A tyrosine on one of the target's helices stands out at this binding site, with an acidic patch on one side and the binder's first helix and following loop gathered around its ring. The target is a HAD family hydrolase from Bacteroidota, possibly a single domain of it, and the binder is an 81-residue minibinder.

Target sequence: MRLQNKITTLAFDADDTLWVNEPYFQEAEQQFVHLLQDYQTAEQLSSELYQTEVKNLPLYGFGIKGFILCMIETAQRVSHHQVSPQIIANILDLGHALLQRPVELLAGVQQTLDALHGKYDLILATKGDLLDQQRKIKNSALGDYFHHIEIMSDKQTVDYEHLLRRLSCKPEQFFMVGNSMKSDILPVLALDAHAGYIPYSVTWSHEQHDTPLQHEKLITLQTLPDLLHYL

Starting binder: SPPTREELLSLWRGFQRSMLELGFSKPMSFEQFLAALRMDDEEVTAALEALAAESPGATPASVEELRIEIRAARDKVRARQ

Modelled complex:
């Protein structure tokens, strides 16, 4: 099945679509749990951190800085304010390591962008902390592929309406690729634009992926290079 | 060989991070996660819908994404047996 000939603009999610992100947060949480293992079990610590992150999400948003602040708050609470300064220093070191981690591109990303560059207006559309996302974009060396880079505070339908208006792009000309049905796919389909779903959890698998939704303007991809077969 | 406890905790942490990103206010405990790996798709969906009902940020799409993740985790566990 091929996309409509009206497509002029291809937008890409960044974290876990173009480069590795979630596994690094999992690694950092594993280290956090190890640092505090004298206070609670691994399961209890992960649940406490989750609750702290939920509580603070309206204030901090998503991002490494908020994640680390939540770790410090959790450490203080589970230790009844007795956590050592060394554990706090180690938590800060986790944050610095995570912020400074080299960007690891997912397989076939540069190949795909090379093939599309000059044929479409390429857009990077990512959600997260402004400075965190700017650093990852710089370190990815992918910035020159994109006609426009949009770092969004949220990815609701209204946010994509604003993006399309900024780009002077009609929905029928727009195709968004991402790993999240909630953030990348459904809001875009609601504008009667095109979407490509590439679920991150299944990009590690050699098995065929289920399609969670049937829609005439939605395609499901196993890997990013598969996009080239539809364009 | 069956997955170790550490491997199961790793799967669970990844799932928890997905839950947070998808708007779930209440996590699935490790025990609930292990139980979900033994459930069929309808039972998993019902369990996730119950958590989503208490989570203003969770949508039907959020539930479907997590169901797919549990199925993937279940498949990984079965491949080890």
């Amino acid at each position: 099945m091929r996309l409509q000939n009206k497509i002029t603009t291809l937008a890409f999610d960044a974290d876990d679509t173009l480069w590795v992100n979630e596994p690094y947060f999992q690694e950092a949480e594993q280290q956090f749990v190890h640092l505090l293992q004298d206070y609670q079990t691994a399961e209890q610590l992960s649940s406490e951190l989750y609750q702290t992150e939920v509580k603070n999400l309206p204030l901090y948003g998503f991002g490494i800085k908020g994640f680390i602040l939540c770790m410090i708050e959790t450490a203080q609470r589970v230790s009844h304010h007795q956590v050592s300064p060394q554990i706090i220093a180690n938590i800060l070191d986790l944050g610095h390591a995570l912020l400074q981690r080299p960007v690891e591109l997912l397989a076939g990303v540069q190949q795909t962008l090379d093939a599309l560059h000059g044929k479409y207006d390429l857009i990077l559309a990512t959600k997260g902390d402004l400075l965190d996302q700017q650093r990852k974009i710089k370190n990815s060396a992918l910035g020159d592929y994109f006609h426009h880079i949009e770092i969004m505070s949220d990815k609701q339908t209204v946010d994509y309406e604003h993006l399309l208006r900024r780009l002077s792009c009609k929905p029928e000309q727009f195709f968004m690729v991402g790993n999240s049905m909630k953030s990348d796919i459904l809001p875009v389909l609601a504008l009667d634009a095109h979407a490509g779903y590439i679920p991150y959890s299944v990009t590690w698998s050699h098995e065929q992926h289920d399609t969670p939704l049937q829609h005439e303007k939605l395609i499901t991809l196993q890997t990013l290079p598969d996009l080239l077969h539809y364009l | 060989s069956p997955p170790t406890r550490e491997e199961l905790l790793s799967l669970w942490r990844g799932f928890q991070r997905s839950m947070l990103e998808l708007g779930f206010s209440k996590p699935m405990s490790f025990e609930q996660f292990l139980a979900a790996l033994r459930m069929d798709d309808e039972e998993v969906t019902a369990a996730l819908e119950a958590l989503a009902a208490e989570s203003p940020g969770a949508t039907p799409a959020s539930v479907e994404e997590l169901r797919i993740e549990i199925r993937a985790a279940r498949d990984k566990v079965r491949a080890r047996q």

All structures and binding outcomes here are computed, not measured. Each candidate makes a few swaps in the parent sequence, the best design so far.

## Candidate 1

The binder's Glu6 goes to Asp, Arg17 to Gln and Glu65 to Asn. On the target, Glu6 grazes Gln30, while Glu65, in the binder's fourth helix, meets Ser180 and Met181. Arg17, in the first helix, lies against Phe25 and Phe67 and forms salt bridges with Glu29 and Glu53.

Note that these swaps are expected to weaken the complex greatly. No reliable pose emerges. Losing a positive charge among glutamates is a plausible cause, though the swaps cannot be separated.

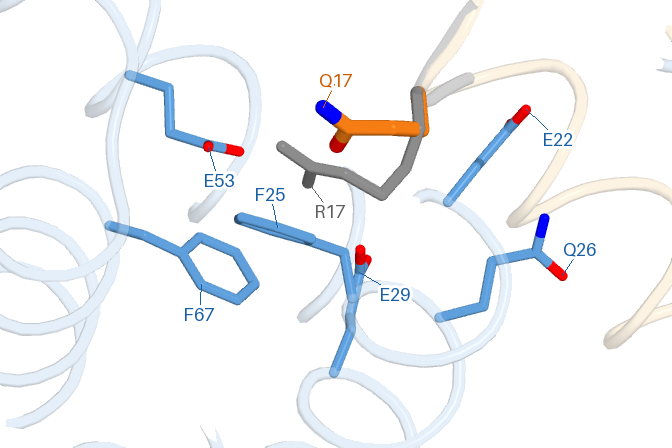
Arg17 to Gln on the parent pose near target Glu22, Glu29 and Glu53, with the old side chain gray, the new orange and target residues blue. Only one of the repeated predictions is pictured each time, with dashes for its possible hydrogen bonds; only those that persist from model to model count as bonds in the text.

## Candidate 2

Gly14 goes to Asn, Phe30 to Tyr and Thr59 to Arg. Phe30, in the second helix, rests on target Glu43; Gly14 skims Glu22 and Gln26, and Thr59 skims Lys182.

The predicted consequence is much weaker binding. The binder docks differently, with Tyr30 against target His147 and neither Asn14 nor Arg59 holding a contact. The added bulk may not fit the original arrangement.

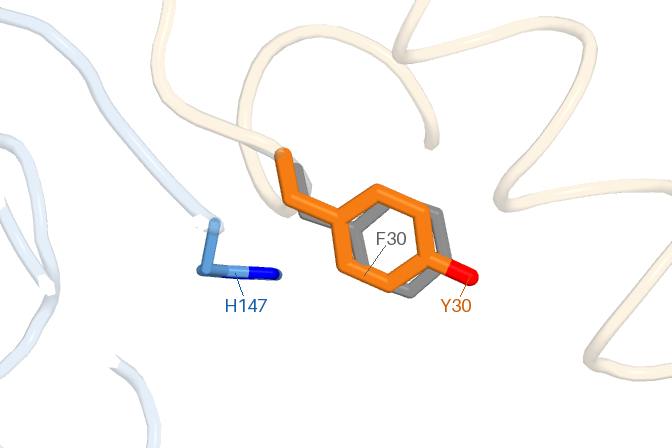
Phe30 to Tyr beside target His147, with the old binder laid onto the new pose.

## Candidate 3

Arg17 goes to Glu and Glu69 to Ser. Arg17 sits in the target's acidic patch, whereas Glu69 has no stable partner.

Once these swaps are in, predicted affinity is far lower, and the pose is uncertain. A carboxylate at 17 would probably be repelled by the glutamates that held the arginine.

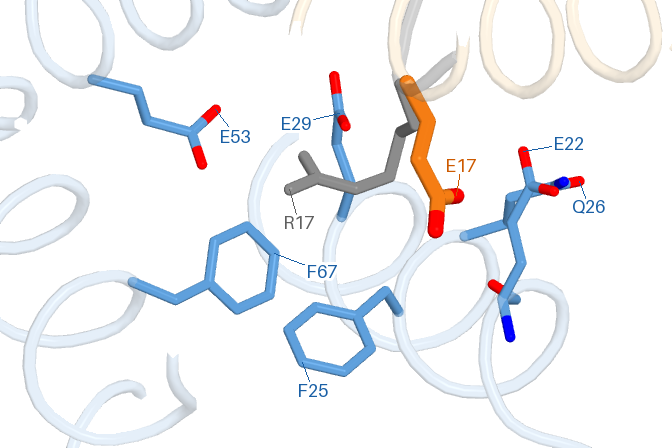
Arg17 to Glu on the parent pose, near target Glu22, Glu29 and Glu53.

## Candidate 4

Arg13 goes to Gln and Leu20 to Tyr. Arg13 leans on target Glu29 and hydrogen-bonds to Ser46. Leu20 nestles against Glu53, Val54 and the prominent tyrosine, Tyr50, with which it shares a backbone hydrogen bond.

Next to the parent sequence, this candidate is predicted to bind far worse. Without a trustworthy pose, I can only suspect the lost charge at 13 or a poorly accommodated hydroxyl at 20.

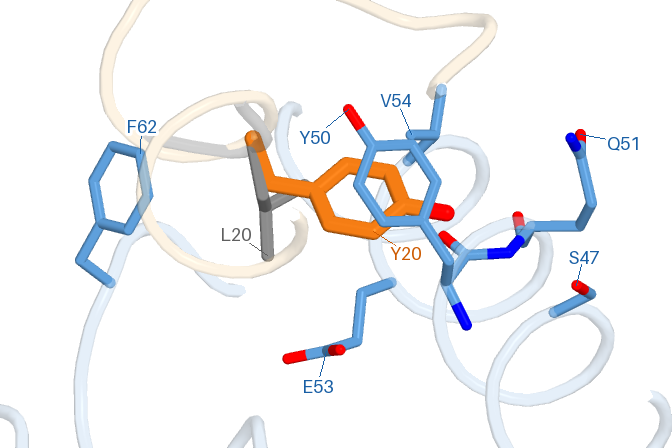
Leu20 to Tyr on the parent pose, near target Tyr50, Glu53 and Val54.

## Candidate 5

Leu20 goes to Trp, Glu69 to Thr and Lys76 to Leu. Leu20 lies against target Tyr50, Glu53 and Val54, Glu69 is free, and Lys76 brushes Trp204.

We should expect a much weaker complex. Trp20 keeps the old contacts and reaches target Leu57 and Phe62, and Leu76 settles on Trp204. But the binder's Arg17 loses Glu29 and Phe67, so the indole may gain surface at its neighbor's expense.

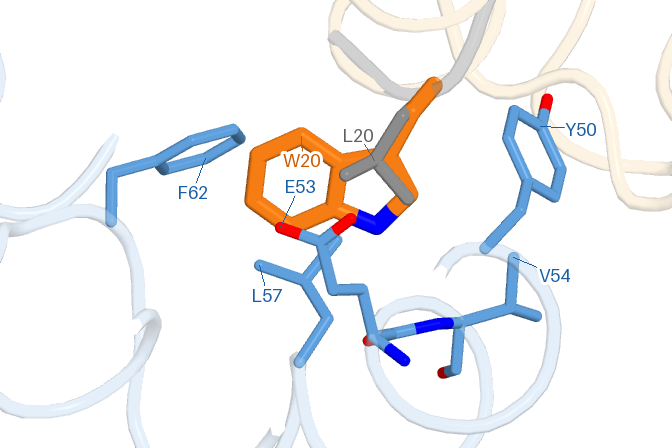
Leu20 to Trp among target Tyr50, Glu53, Val54, Leu57 and Phe62.

## Candidate 6

Ser25 goes to Tyr, Pro27 to Ile and Ile68 to Thr. In the binder's first loop, Ser25 grazes target Tyr50 and Val54, and Pro27 rests on Tyr50. Ile68 touches Pro212.

The modelled consequence is sharply weakened binding, with no dependable pose. Perhaps the loop needs proline's rigidity or lacks room for a tyrosine.

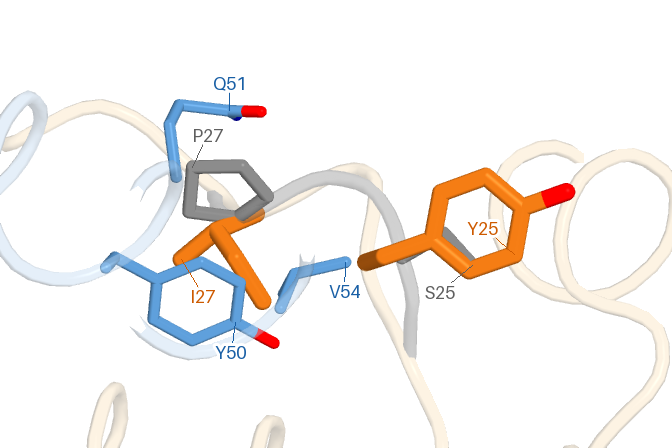
Ser25 to Tyr and Pro27 to Ile on the parent pose, near target Tyr50, Gln51 and Val54.

## Candidate 7

Glu6 goes to Gln, Leu20 to Phe and Lys76 to Glu. Leu20 sits by target Tyr50, Glu53 and Val54; Glu6 and Lys76 only brush Gln30 and Trp204, respectively.

With these in place, predicted affinity is about unchanged, and the parent sequence stays. Gln6 and Glu76 hold no contact. Phe20 adds target Leu57 and Phe62, while the binder's Arg17 leaves Phe25 and Phe67 but keeps its salt bridges. Retaining those bridges may be why this candidate fares better than the one with tryptophan.

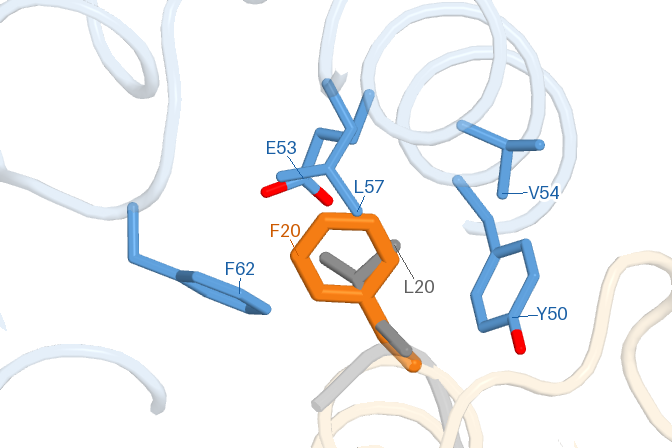
Leu20 to Phe among target Tyr50, Glu53, Val54, Leu57 and Phe62.

## Candidate 8

Trp12 goes to Phe and Ser25 to Ala. Trp12 covers target Glu43 and Ser46, and Ser25 skims Tyr50 and Val54.

Against the parent sequence, this candidate binds far worse in the prediction. Ala25 sits much as serine did, but Phe12 loses hold of the target. The binder's Arg13 also loses Ser46, and Arg17 loses Glu29 and Phe67. Despite new contacts with Gln26 and Trp204 elsewhere, the smaller ring seems to leave the first helix poorly seated.

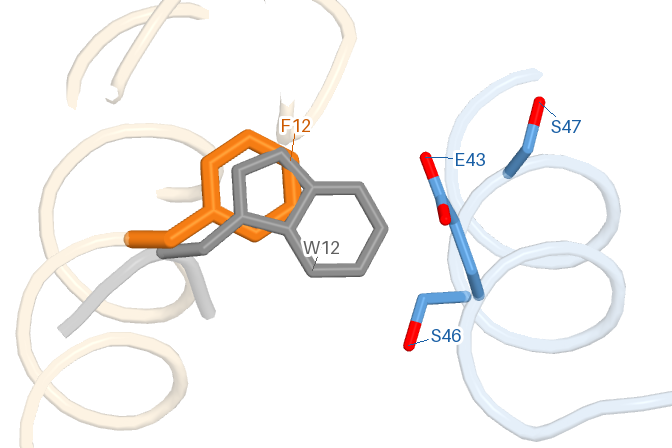
Trp12 to Phe beside target Glu43, Ser46 and Ser47.

## Candidate 9

Glu21 goes to Arg and Glu69 to Phe. Glu21 lightly touches target Phe62 and Lys182, and Glu69 has no lasting contact.

Note that this pair is expected to strengthen the complex, and it becomes the parent sequence. Phe69 lies on target Trp204, as does the binder's Leu11, and Arg13 gains a salt bridge with Glu29. Arg21 makes only glancing contacts, including Glu22. Covering the indole and putting positive charge near the acidic patch could both contribute.

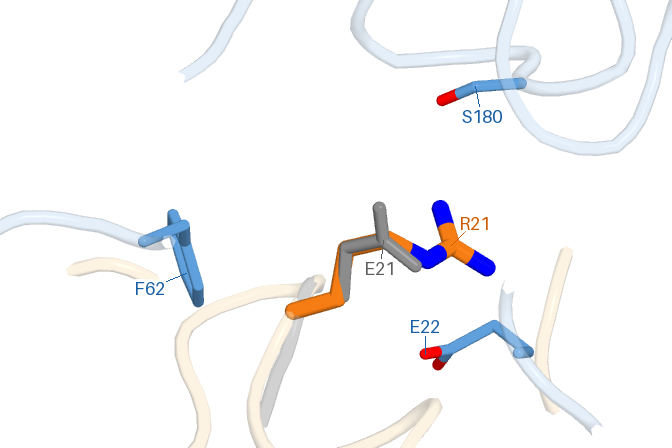
Glu21 to Arg near target Glu22, Phe62 and Ser180.

## Candidate 10

Ser10 goes to Asn, Ile68 to Glu and Asp75 to Ala. In the current parent, Ser10 grazes target Gln26, Ile68 rests on Tyr197, and Asp75 has no steady partner.

The predicted consequence is stronger binding, so these swaps are carried forward too. Asn10 hydrogen-bonds to target Gln30, and Glu68 hydrogen-bonds to Tyr197 and lies against His209. Ala75 meets Glu207, where an aspartate risks repulsion. The binder's Lys76 gains a hydrogen bond to the Ser205 backbone, though Arg71 loses a salt bridge with Asp210. Better polar matching is a likely explanation, with the credit undivided.

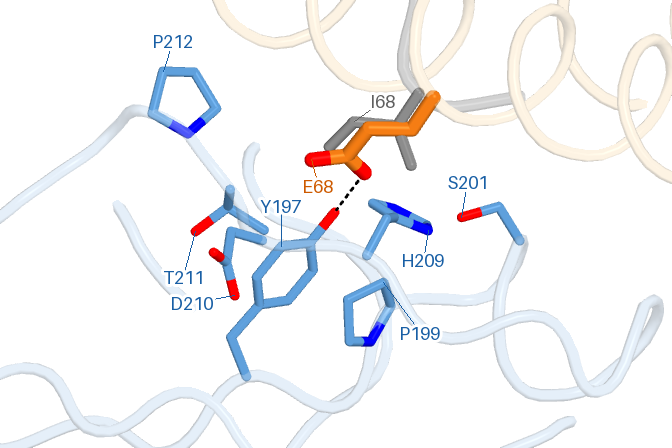
Ile68 to Glu near target Tyr197, His209 and Pro212.

## Candidate 11

Arg17 goes to Ser and Leu20 to Arg. Arg17 now bridges target Glu22 as well as Glu29 and Glu53, and Leu20 still lies against Tyr50, Glu53 and Val54.

Once both are in, computed affinity is far lower. Arg20 keeps leucine's contacts and pairs with Glu53, but Ser17 offers only a hydrogen bond to Glu22, and the binder's Glu68 loses its bond to Tyr197. Apparently a nearby charge cannot replace the reach of Arg17.

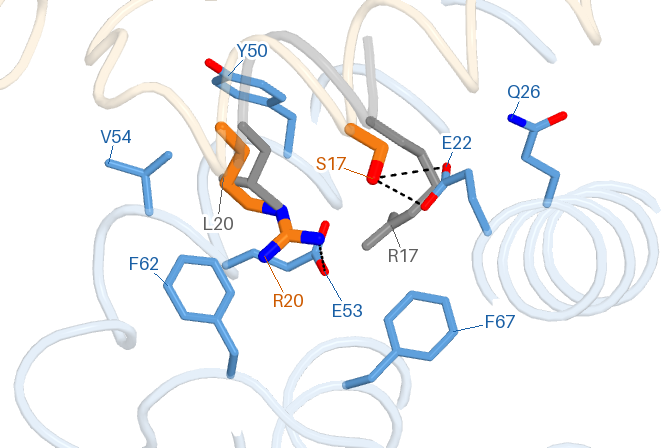
Arg17 to Ser and Leu20 to Arg near target Glu22, Tyr50 and Glu53.

## Candidate 12

Arg5 goes to Gln, Pro27 to Leu and Thr59 to Val. Arg5 forms a salt bridge with target Glu43, Pro27 rests on Tyr50, and Thr59 grazes Lys182.

Compared with the parent sequence, predicted binding is much worse. Leu27 keeps Tyr50 and adds Ser47, and Val59 skims Leu186, but Gln5 holds nothing and the binder's Leu9 leaves Glu43. The first helix may have lost an anchor, or the loop its stiffness.

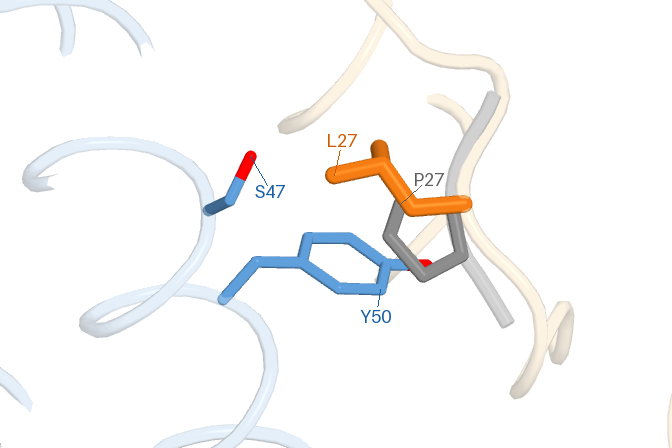
Pro27 to Leu beside target Ser47 and Tyr50.

## Candidate 13

Leu9 goes to Arg and Met19 to Val, both in the first helix. Leu9 touches target Glu43, and Met19 touches Tyr50.

Expect a far weaker complex here. Arg9 pairs with Glu43 and reaches Ala42, and Val19 stays on Tyr50. Yet the binder's Arg17 loses its bridge to Glu29, and Leu20 its backbone bond to Tyr50. The helix may shift, costing more than the new salt bridge repays.

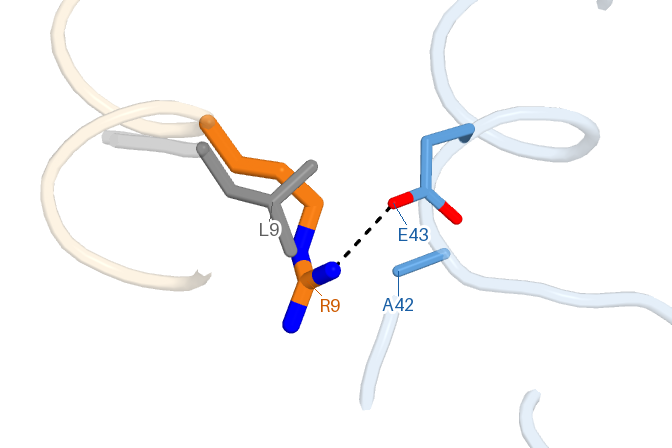
Leu9 to Arg beside target Ala42 and Glu43.

## Candidate 14

Arg17 goes to Gln, Glu64 to Gln and Phe69 to Lys. These residues meet the target's acidic patch, Pro212 and Trp204, respectively.

The computed consequence is greatly weakened binding, with no convincing pose. Removing both the charge at 17 and the ring at 69 probably loosens both contacting helices.

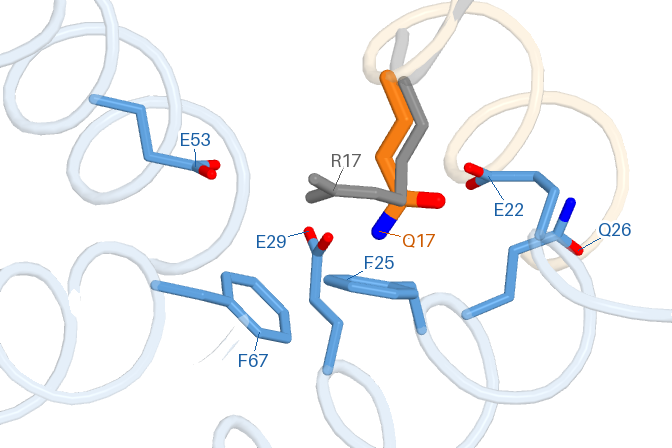
Arg17 to Gln on the parent pose, near target Glu22, Glu29 and Glu53.

## Candidate 15

Arg17 goes to Tyr, Pro27 to Trp and Thr59 to Gln. Arg17 spans the target's glutamates and phenylalanines, Pro27 lies on Tyr50, and Thr59 brushes Lys182.

With these in the sequence, affinity is predicted to be far lower, and the pose is unresolved. Tyrosine might suit Phe25 but cannot supply salt bridges, and Trp27 may crowd the loop.

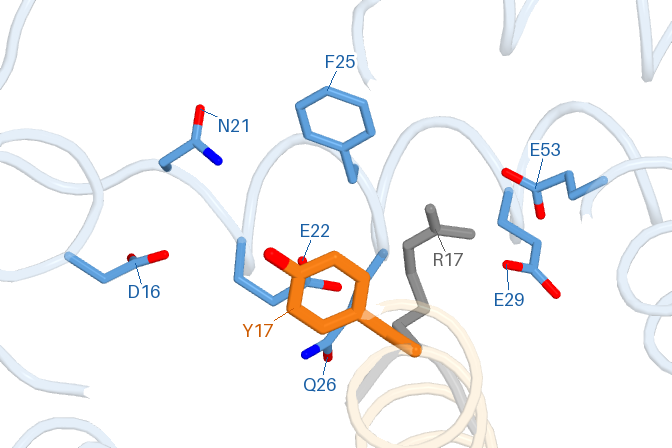
Arg17 to Tyr on the parent pose, near target Glu22, Phe25, Glu29 and Glu53.

## Candidate 16

Trp12 goes to Val, Glu68 to Tyr and Ala73 to Val. Trp12 covers target Glu43 and Ser46, Glu68 engages Tyr197 and His209, and Ala73 grazes Trp204.

Next to the parent sequence, this candidate is modelled as binding much worse. Neither valine holds a contact, and Tyr68 moves to target Asp210 and Pro212, giving up the Tyr197 hydrogen bond. As with Phe12, the binder's Arg13 loses Ser46, suggesting that the tryptophan helps position it.

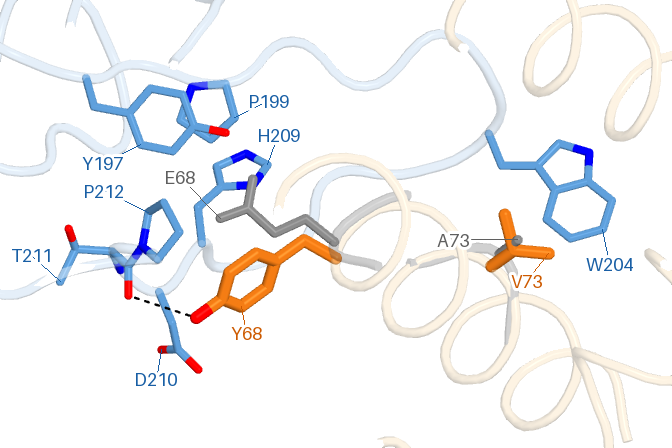
Glu68 to Tyr and Ala73 to Val near target Tyr197, Trp204, Asp210 and Pro212.

## What the predictions favor

The best design is candidate 10, which carries Ser10 to Asn, Glu21 to Arg, Ile68 to Glu, Glu69 to Phe and Asp75 to Ala. It is predicted to bind better than the start, with a confidently modelled interface.

Final binder: SPPTREELLNLWRGFQRSMLRLGFSKPMSFEQFLAALRMDDEEVTAALEALAAESPGATPASVEELREFIRAARAKVRARQ

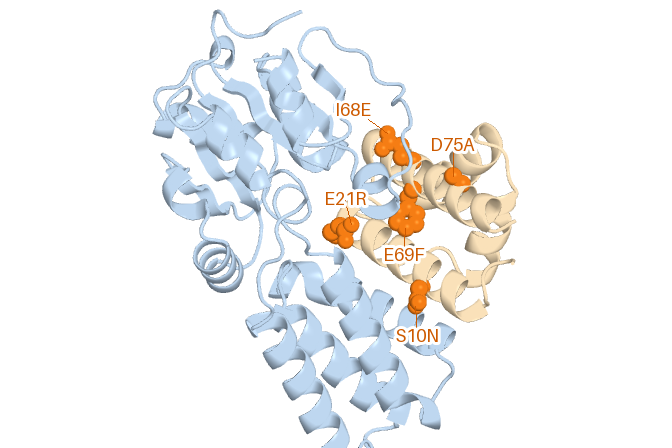
The final complex, target pale blue and binder pale orange, with side chains that differ from the start as orange spheres.

The predictions favor a positively charged first helix against this acidic surface. Arg17 is the clearest case, reaching target Glu22, Glu29 and Glu53, and every candidate replacing it fares far worse. Arg5 pairs with target Glu43 and Arg21 with Glu22, while Trp12 and Arg13 hold Ser46. Around target Tyr50, the preference is for Met19, Pro27 and leucine at 20, where phenylalanine also appears tolerated.

On the fourth helix, they favor an aromatic ring at 69 against target Trp204, glutamates at 65 and 68 to hydrogen-bond with Ser180 and Tyr197, and a small neutral residue at 75 beside Glu207.

They argue against shrinking Trp12, replacing Pro27, and adding bulk or charge that pulls Arg17 away from target Glu29. Because the swaps always come in groups, each single-position preference remains an inference.